Editing a nanobody against a bacterial SleB-domain cell wall hydrolase

The target is a bacterial cell wall hydrolase SleB domain-containing protein, or possibly one domain of it. All structures and outcomes here are computed, not measured, and real binding may differ.

Target sequence: MLNIESELHELAITTWLESSSEGFCGMLAVAHVILNRVEDKRWPGTIRSVVHQPYQFSCWNSDQGMDNWRAYRLEAIHESPAWKECLKVCCGAYFGFLPDPTDGSCHYLVSEIADRTHWAEGVEPTVVIGAHSFFNNVD

Starting nanobody: QVQLQESGGGLVQPGGSLRLSCAASGDIRSFYAMGWYRQSPGKQRELVATIVLRDLILHVYSVKGRFTISRENAKNAWYLQMNSLKPEDTGVYYCHAARDRRDSSWGQGTQVTVSS

This is the structural model for those sequences.
Amino acid sequence: MLNIESELHELAITTWLESSSEGFCGMLAVAHVILNRVEDKRWPGTIRSVVHQPYQFSCWNSDQGMDNWRAYRLEAIHESPAWKECLKVCCGAYFGFLPDPTDGSCHYLVSEIADRTHWAEGVEPTVVIGAHSFFNNVD
Amino acid sequence: QVQLQESGGGLVQPGGSLRLSCAASGDIRSFYAMGWYRQSPGKQRELVATIVLRDLILHVYSVKGRFTISRENAKNAWYLQMNSLKPEDTGVYYCHAARDRRDSSWGQGTQVTVSS
């Protein structure tokens, strides 16, 4: 059974792990990419399935270094000032209160690595928000 | 479909206060989002404030510190306390509630006019 609280928790945890240092706009953008994927037939139809796809969100990669980093981060999540903001952002995105700043993007990356990323080579970002570049024109 | 009814709008001088109420036909404990939007003439409807997941509050930046959203489960209603009103707060205020991403309802709207 799809549980709305569980879906929102998956969205918020993933968004926080991926973008908590980016502030309101950066977190909103990442949350919308996840939600855009859920609505796109190229991806699975639930937030849980989208965020746990292998190699799509490095915060969920299964290796010792990432497992340790994730555990360390999650242990302190309630002390993070960004966590409550991330929850608000993700709920706002999910319920449609906060518009998509990425123009329907399903792909993003850290802007510094765009020239070293195969699918982004020669592709202009749709929008840049904080340290991330967002793309609605890939595949 | 849950029916929502706003009340408490009116004409007020700048610096004044109003308290808006939203009454719902269904049990408000079933909503994951409940809030207020406003629409000024010639503008799109915009979020003012919302309560999500029972207790997380999101305000539009221009009303932070002046407006307070709250809910009262016993009266099956939620409220917008508007203090330090400015002419730019003039508009039609709508209550909004959602049980799910695609299951939401809007009220009919109540006019708030702030003029000297």
């Amino acid at each position: 059974m799809l549980n709305i609280e569980s879906e929102l928790h998956e969205l918020a945890i993933t968004t926080w792990l991926e973008s908590s240092s980016e502030g309101f706009c950066g977190m909103l953008a990442v949350a919308h990419v996840i939600l855009n994927r859920v609505e796109d037939k190229r991806w699975p139809g639930t937030i849980r399935s989208v965020v746990h796809q292998p190699y799509q969100f490095s915060c969920w990669n299964s290796d010792q270094g990432m497992d340790n980093w994730r555990a360390y981060r999650l242990e302190a999540i309630h002390e993070s000032p960004a966590w409550k903001e991330c929850l608000k952002v993700c709920c706002g995105a999910y319920f449609g209160f906060l518009p998509d700043p990425t123009d329907g993007s399903c792909h993003y990356l850290v802007s510094e690595i765009a020239d070293r990323t195969h699918w982004a080579e020669g592709v202009e970002p749709t929008v840049v928000i904080g340290a991330h570049s967002f793309f609605n024109n890939v595949d | 479909q849950v029916q929502l009814q706003e009340s408490g709008g009116g004409l007020v001088q700048p610096g004044g206060s109003l308290r808006l109420s939203c009454a719902a036909s269904g049990d408000i404990r079933s909503f994951y989002a409940m809030g207020w939007y406003r629409q000024s003439p010639g503008k799109q409807r915009e979020l003012v404030a919302t309560i999500v997941l029972r207790d997380l509050i999101l305000h539009v930046y221009s009303v932070k510190g002046r407006f307070t959203i709250s809910r009262e489960n016993a009266k099956n209603a939620w409220y917008l306390q508007m203090n330090s009103l400015k002419p730019e707060d003039t508009g039609v205020y709508y209550c909004h509630a959602a049980r799910d991403r695609r299951d939401s309802s809007w009220g009919q709207g109540t006019q708030v006019t702030v003029s000297s």

Numbering runs sequentially along each chain, without an antibody scheme. The nanobody sits on a mostly helical surface. Its Ala33 (CDR1), Thr50 and Val52 (CDR2), His96 (CDR3) and framework residues Tyr37 and Leu47 surround Phe97, on a target loop. Binder Tyr32, Ala33 and Ala98 meet target Phe95. CDR2 lies along the target helix carrying Leu87, Lys88 and Cys91, while Arg101 and Arg102 of CDR3 form salt bridges with target Glu39. Each mutant is compared with the working design, the best so far, which changes only when a mutant beats it.

Problem: What does L58I/D100N, in CDR2 and CDR3, do?

Solution: The predicted effect is strongly negative, and the mutant cannot be placed reliably on the target. Leu58 only grazes target Lys88, whereas Asp100 rests against target Ile4 and hydrogen-bonds to Tyr94. Either the altered branching or the lost charge could be responsible.

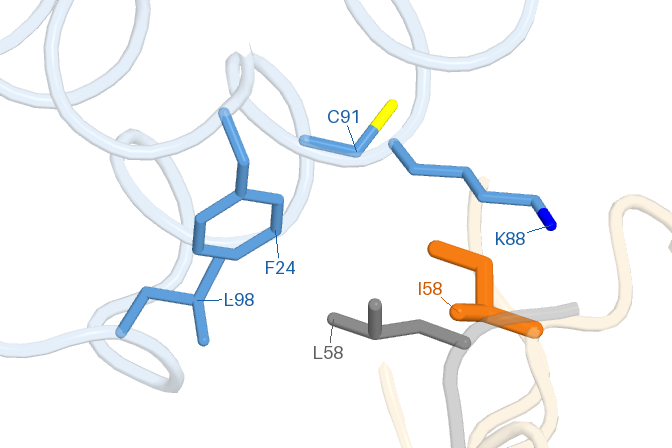
L58I near target Phe24, Lys88, Cys91 and Leu98, with the old side chain gray, the new one orange and target residues blue. These views use one predicted model apiece and draw its polar contacts as dashes; only those that persist from model to model count as bonds in the text.

Problem: How does R101K, in CDR3, fare?

Solution: Predicted binding is reduced. Lysine keeps the salt bridge to target Glu39 and the contact with Tyr94, but loses Leu35. Charge alone seems insufficient, perhaps because arginine's flat guanidinium group offers more surface and more hydrogen-bond donors.

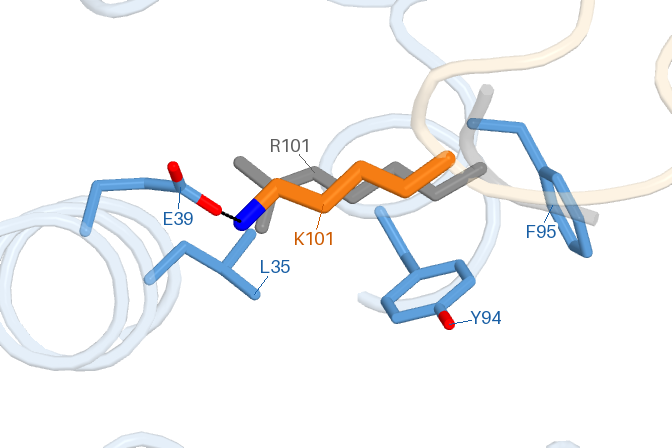
R101K with target Leu35, Glu39, Tyr94 and Phe95.

Problem: What about R101Q?

Solution: This edit is expected to hurt badly, leaving no trustworthy binding position. Glutamine is shorter and neutral, so it cannot reproduce the salt bridge to target Glu39, which probably explains why it fares worse than lysine.

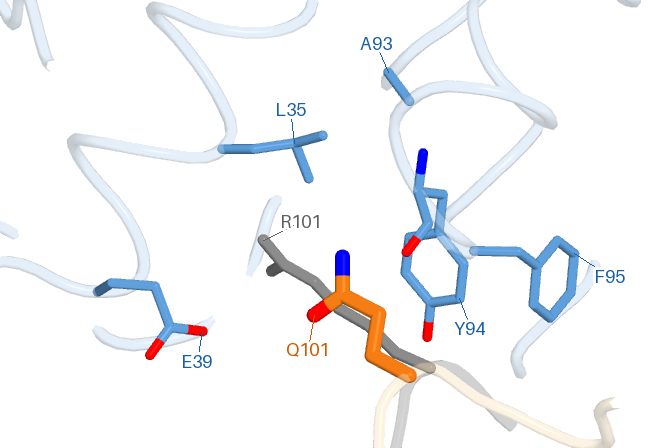
R101Q laid onto the earlier design's pose, with target Leu35, Glu39 and Tyr94.

Problem: What follows from A98H, in CDR3?

Solution: Predicted binding is improved. Alanine touches target Phe95, while histidine reaches both Phe95 and Phe97. Its ring plausibly fills space beside these aromatic side chains that a methyl group leaves empty. A98H joins the working design.

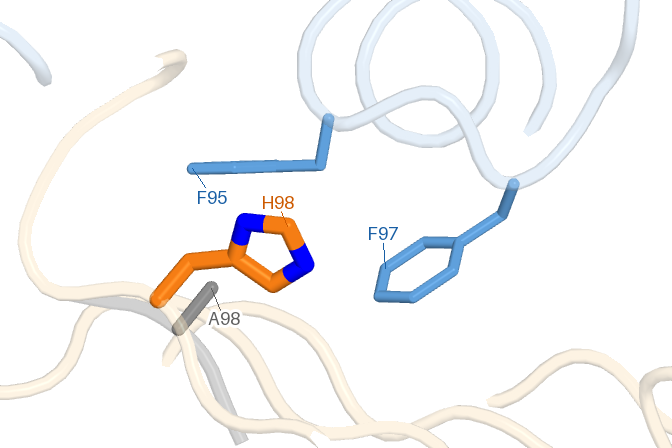
A98H with target Phe95 and Phe97.

Problem: How does the CDR3 pair H98V/D100N compare?

Solution: The predicted effect is sharply negative, and the mutant's placement is uncertain. It gives up the ring against target Phe95 and Phe97 and neutralizes the aspartate beside Ile4. D100N has now appeared in two poor mutants, but never alone, so its share is unknown.

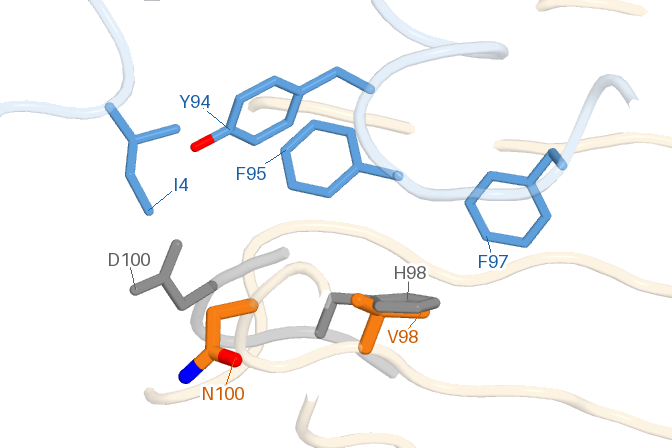
H98V/D100N with target Ile4, Tyr94, Phe95 and Phe97.

Problem: What happens with R101I?

Solution: Predicted binding is greatly reduced, with no dependable model of the complex. In the working design, Arg101 pairs with target Glu39, lies against Leu35 and Tyr94, and hydrogen-bonds to the Tyr94 backbone. Isoleucine's side chain can make neither polar interaction, so this site appears to need more than hydrophobic bulk.

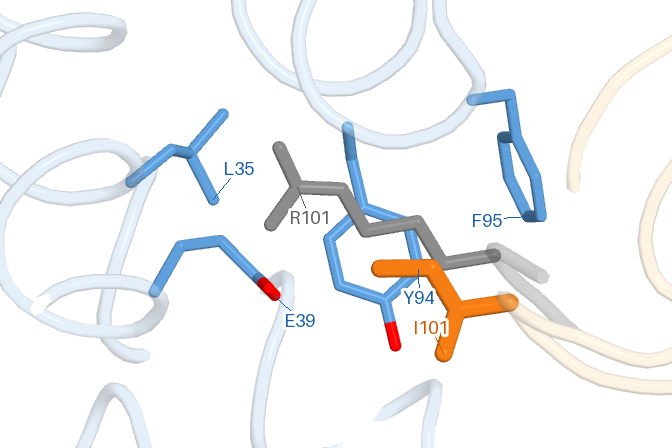
R101I with target Leu35, Glu39, Tyr94 and Phe95.

Problem: What does D100V do?

Solution: It is expected to hurt. Valine touches target Ile4 just as aspartate does, while binder Val52 loses contact with target Phe97. The branched, nonpolar side chain may shift CDR3, though the contacts give no clear cause.

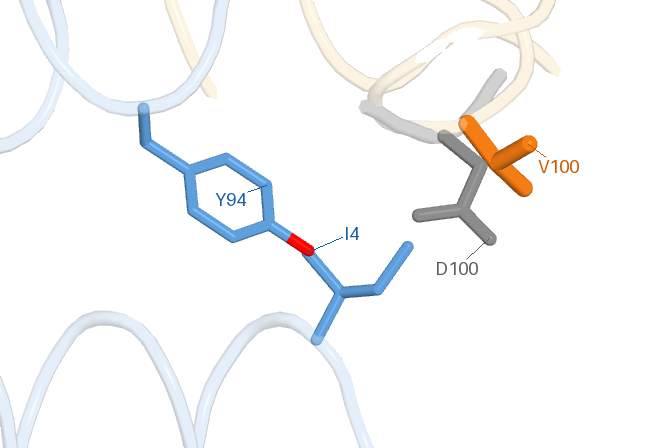
D100V with target Ile4 and Tyr94.

Problem: How does Y32N/V52T, in CDR1 and CDR2, fare?

Solution: The predicted effect is strongly negative, and no convincing complex emerges. Tyr32 covers target Ile4, Glu5 and Phe95, and Val52 meets Cys91, Phe95 and Phe97. Both replacements put more polar groups against a largely hydrophobic surface, so either could be costly.

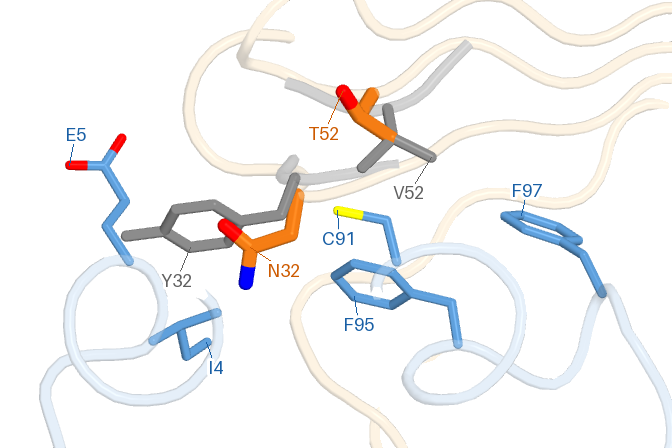
Y32N/V52T laid onto the earlier design's pose, with target Ile4, Glu5, Cys91, Phe95 and Phe97.

Problem: What comes of A33M/G35V, both in CDR1?

Solution: Predicted binding is much reduced, and the nanobody has no well-defined position. Ala33 already sits against target Phe95 and Phe97, and Gly35 just reaches Phe97. Enlarging both probably crowds the space that receives Phe97, though the two effects cannot be separated.

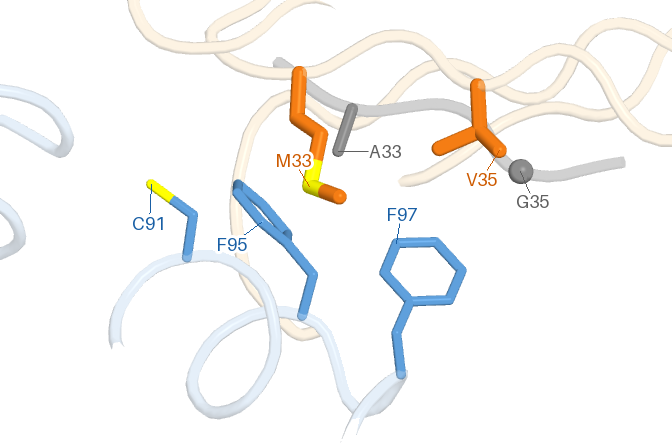
A33M/G35V with target Cys91, Phe95 and Phe97.

Problem: What does V52F do in CDR2?

Solution: This edit is expected to help. Phenylalanine keeps valine's contacts with target Cys91, Phe95 and Phe97 and adds Gly92. Glycine has no side chain, which likely leaves room for a ring to lie against the helix. Binder Ile57 also regains the starting design's backbone hydrogen bond to target Lys88. V52F is carried forward alongside A98H.

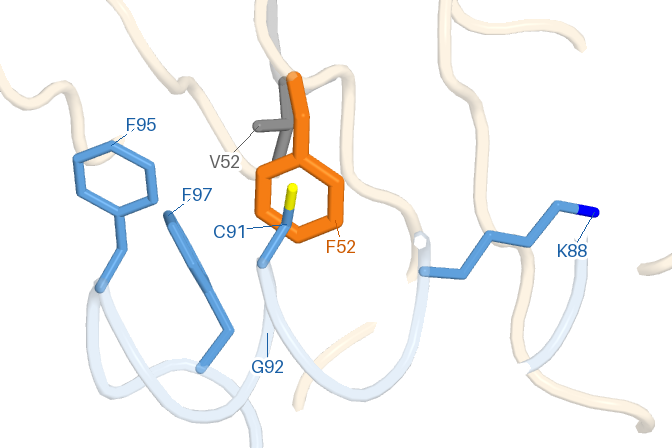
V52F with target Lys88, Cys91, Gly92, Phe95 and Phe97.

Problem: How does L56E, in CDR2, compare?

Solution: The predicted effect is negative. Leucine lies against target Lys84, Leu87 and Lys88, whereas glutamate retains only Lys88 and forms no salt bridge with either lysine. The Ile57 backbone hydrogen bond also disappears. Binder Leu53 and Arg54 pick up target Glu5, the latter through a salt bridge, but this apparently does not compensate. Lysines have long hydrocarbon stems, so they can suit a nonpolar neighbour.

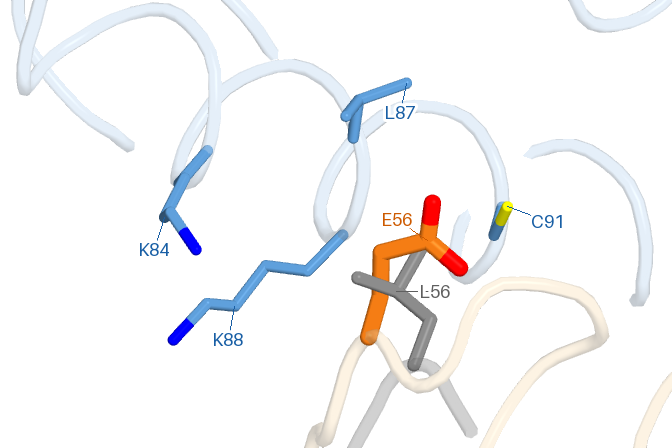
L56E with target Lys84, Leu87, Lys88 and Cys91.

Problem: What about the CDR2 pair F52S/L53Q?

Solution: It is expected to hurt severely, and its position on the target is unresolved. Serine removes the ring covering target Cys91, Gly92, Phe95 and Phe97. Leu53 only brushes target Glu5 and Leu8, making F52S the likelier cause, although it is not tested alone.

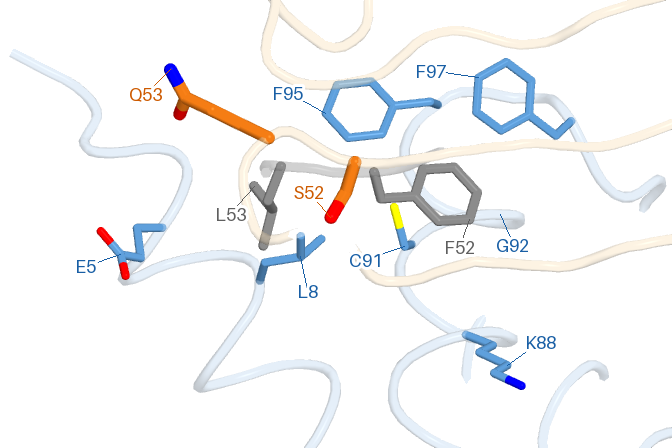
F52S/L53Q with target Glu5, Leu8, Cys91, Gly92, Phe95 and Phe97.

Problem: What results from F52W/I57T, also in CDR2?

Solution: Predicted binding is greatly reduced. Yet tryptophan keeps phenylalanine's contacts and adds target Lys88, Thr57 preserves the backbone hydrogen bond to Lys88, and binder Arg101 recovers contact with target Leu35. These contacts do not explain the loss. The larger ring may fit awkwardly, but the paired edits leave that open.

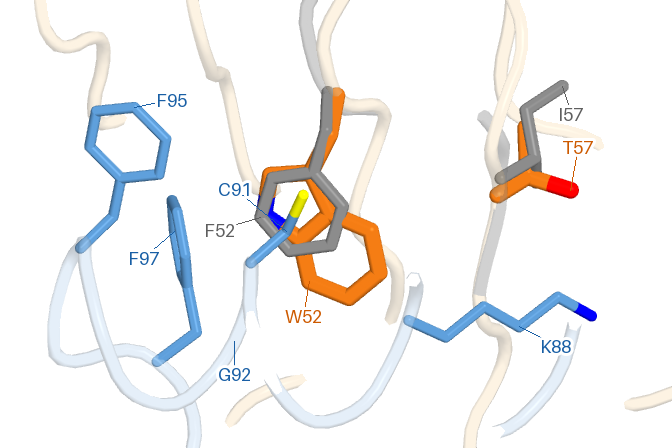
F52W/I57T with target Lys88, Cys91, Gly92, Phe95 and Phe97.

Problem: What does L56F do?

Solution: The predicted effect is negative. Phenylalanine keeps target Leu87 but loses Lys84 and Lys88. Together with the glutamate result, this suggests that leucine's branched aliphatic shape matters as well as its hydrophobicity.

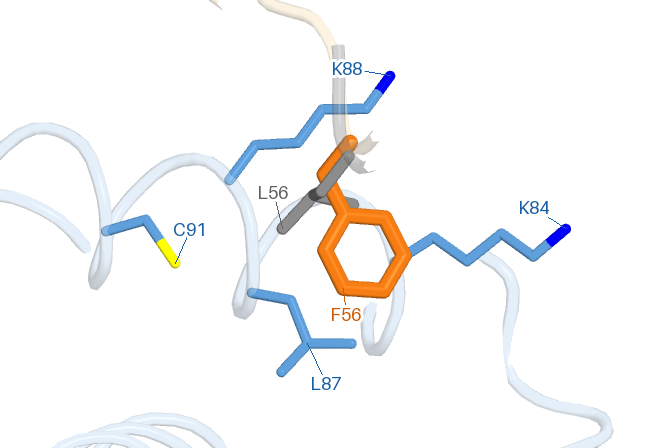
L56F with target Lys84, Leu87, Lys88 and Cys91.

Problem: How does I57W fare?

Solution: Predicted binding is reduced. Position 57 meets target Lys88 through a backbone hydrogen bond, which survives. The bulky side chain gains no target contact, and the interface offers no clear reason for the decline.

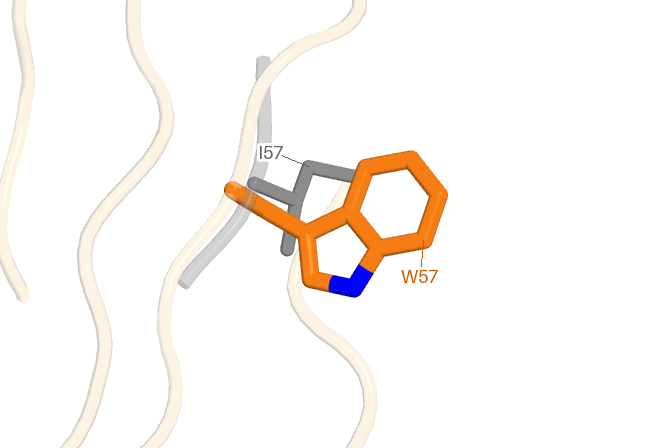
I57W, with no target residue close enough to be drawn.

Problem: What happens with G35E?

Solution: The edit is expected to hurt greatly, and the complex cannot be modelled with confidence. Gly35 lies at the edge of contact with target Phe97. Glutamate probably forces bulk and charge into a tight, nonpolar space, consistent with the earlier mutant containing G35V.

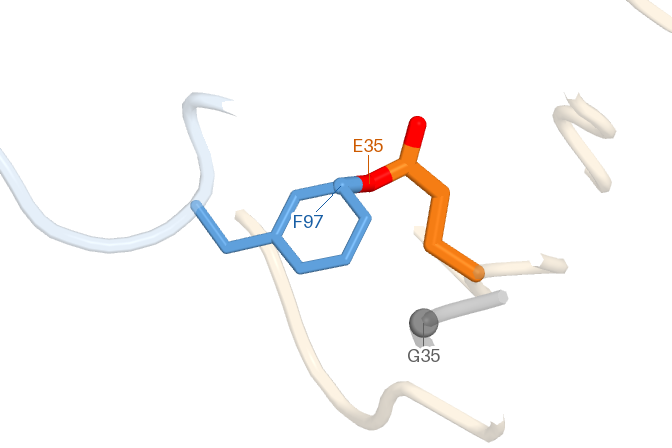
G35E with target Phe97.

Problem: What does F52L do?

Solution: The predicted effect is negative. Leucine keeps target Cys91, Gly92 and Phe97 and adds Lys88, but loses Phe95. Binder Leu53 gains contacts with target Leu8 and Cys91, seemingly too little to compensate. Phenylalanine now beats both valine and leucine, suggesting that its ring spans this patch better.

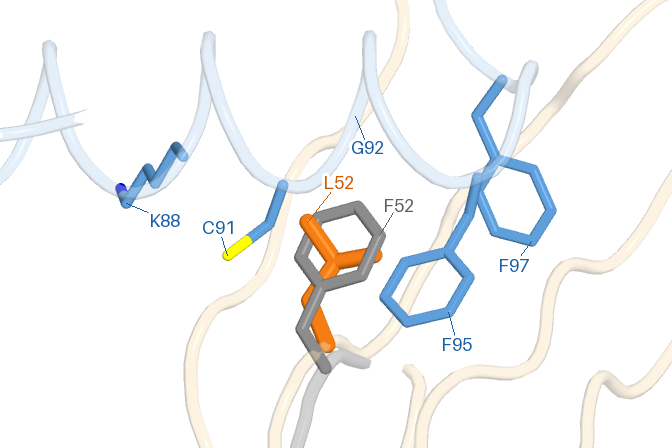
F52L with target Lys88, Cys91, Gly92, Phe95 and Phe97.

Problem: How does I57T/D100S compare?

Solution: Predicted binding is improved. Thr57 keeps the backbone hydrogen bond to target Lys88, while Ser100 only skims target Ile4 and Phe95, where aspartate rested against Ile4. Removing a charge near these hydrophobic residues while staying small and polar may help, but neither edit is isolated. Both enter the working design. Since I57T is tolerated here, F52W becomes the likelier cause of the loss in F52W/I57T.

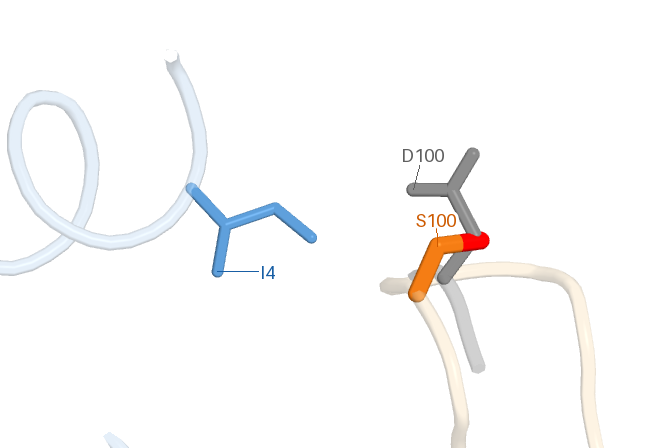
D100S with target Ile4.

The best design overall is V52F/I57T/A98H/D100S. Its predicted binding is greatly improved over the start, and its interface is modelled with confidence. In it, His98 also hydrogen-bonds to the backbone of target Phe95, Tyr32 to the backbone of target Met1, and Leu58 rests against target Phe24 and Lys88.

Final nanobody: QVQLQESGGGLVQPGGSLRLSCAASGDIRSFYAMGWYRQSPGKQRELVATIFLRDLTLHVYSVKGRFTISRENAKNAWYLQMNSLKPEDTGVYYCHAHRSRRDSSWGQGTQVTVSS

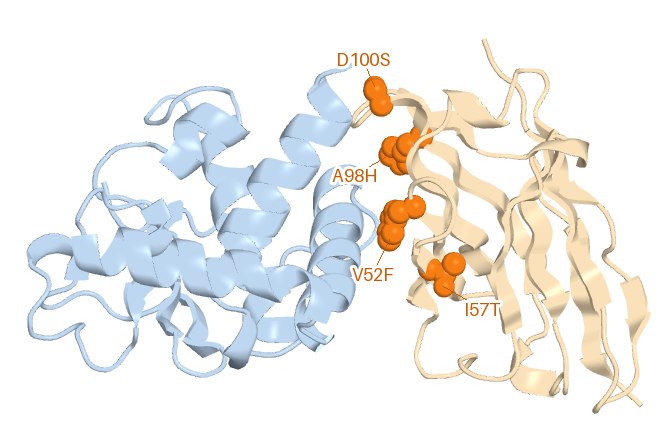
The whole final complex, with the target pale blue, the binder pale orange and side chains that differ from the start as orange spheres.

The predictions favor a binder built around target Phe95 and Phe97, with phenylalanine at binder position 52, histidine at 98, and small residues at 33 and 35 to leave room. They favor arginine at 101, facing target Glu39 and Tyr94, and leucine at 56, against target Lys84, Leu87 and Lys88. Tyrosine at 32, and threonine at 57 paired with serine at 100, are supported only by combined edits. They disfavor neutral residues at 101, bulk or charge at 35, glutamate or phenylalanine at 56, tryptophan at 57 and valine at 100, and probably also serine, threonine or tryptophan at 52.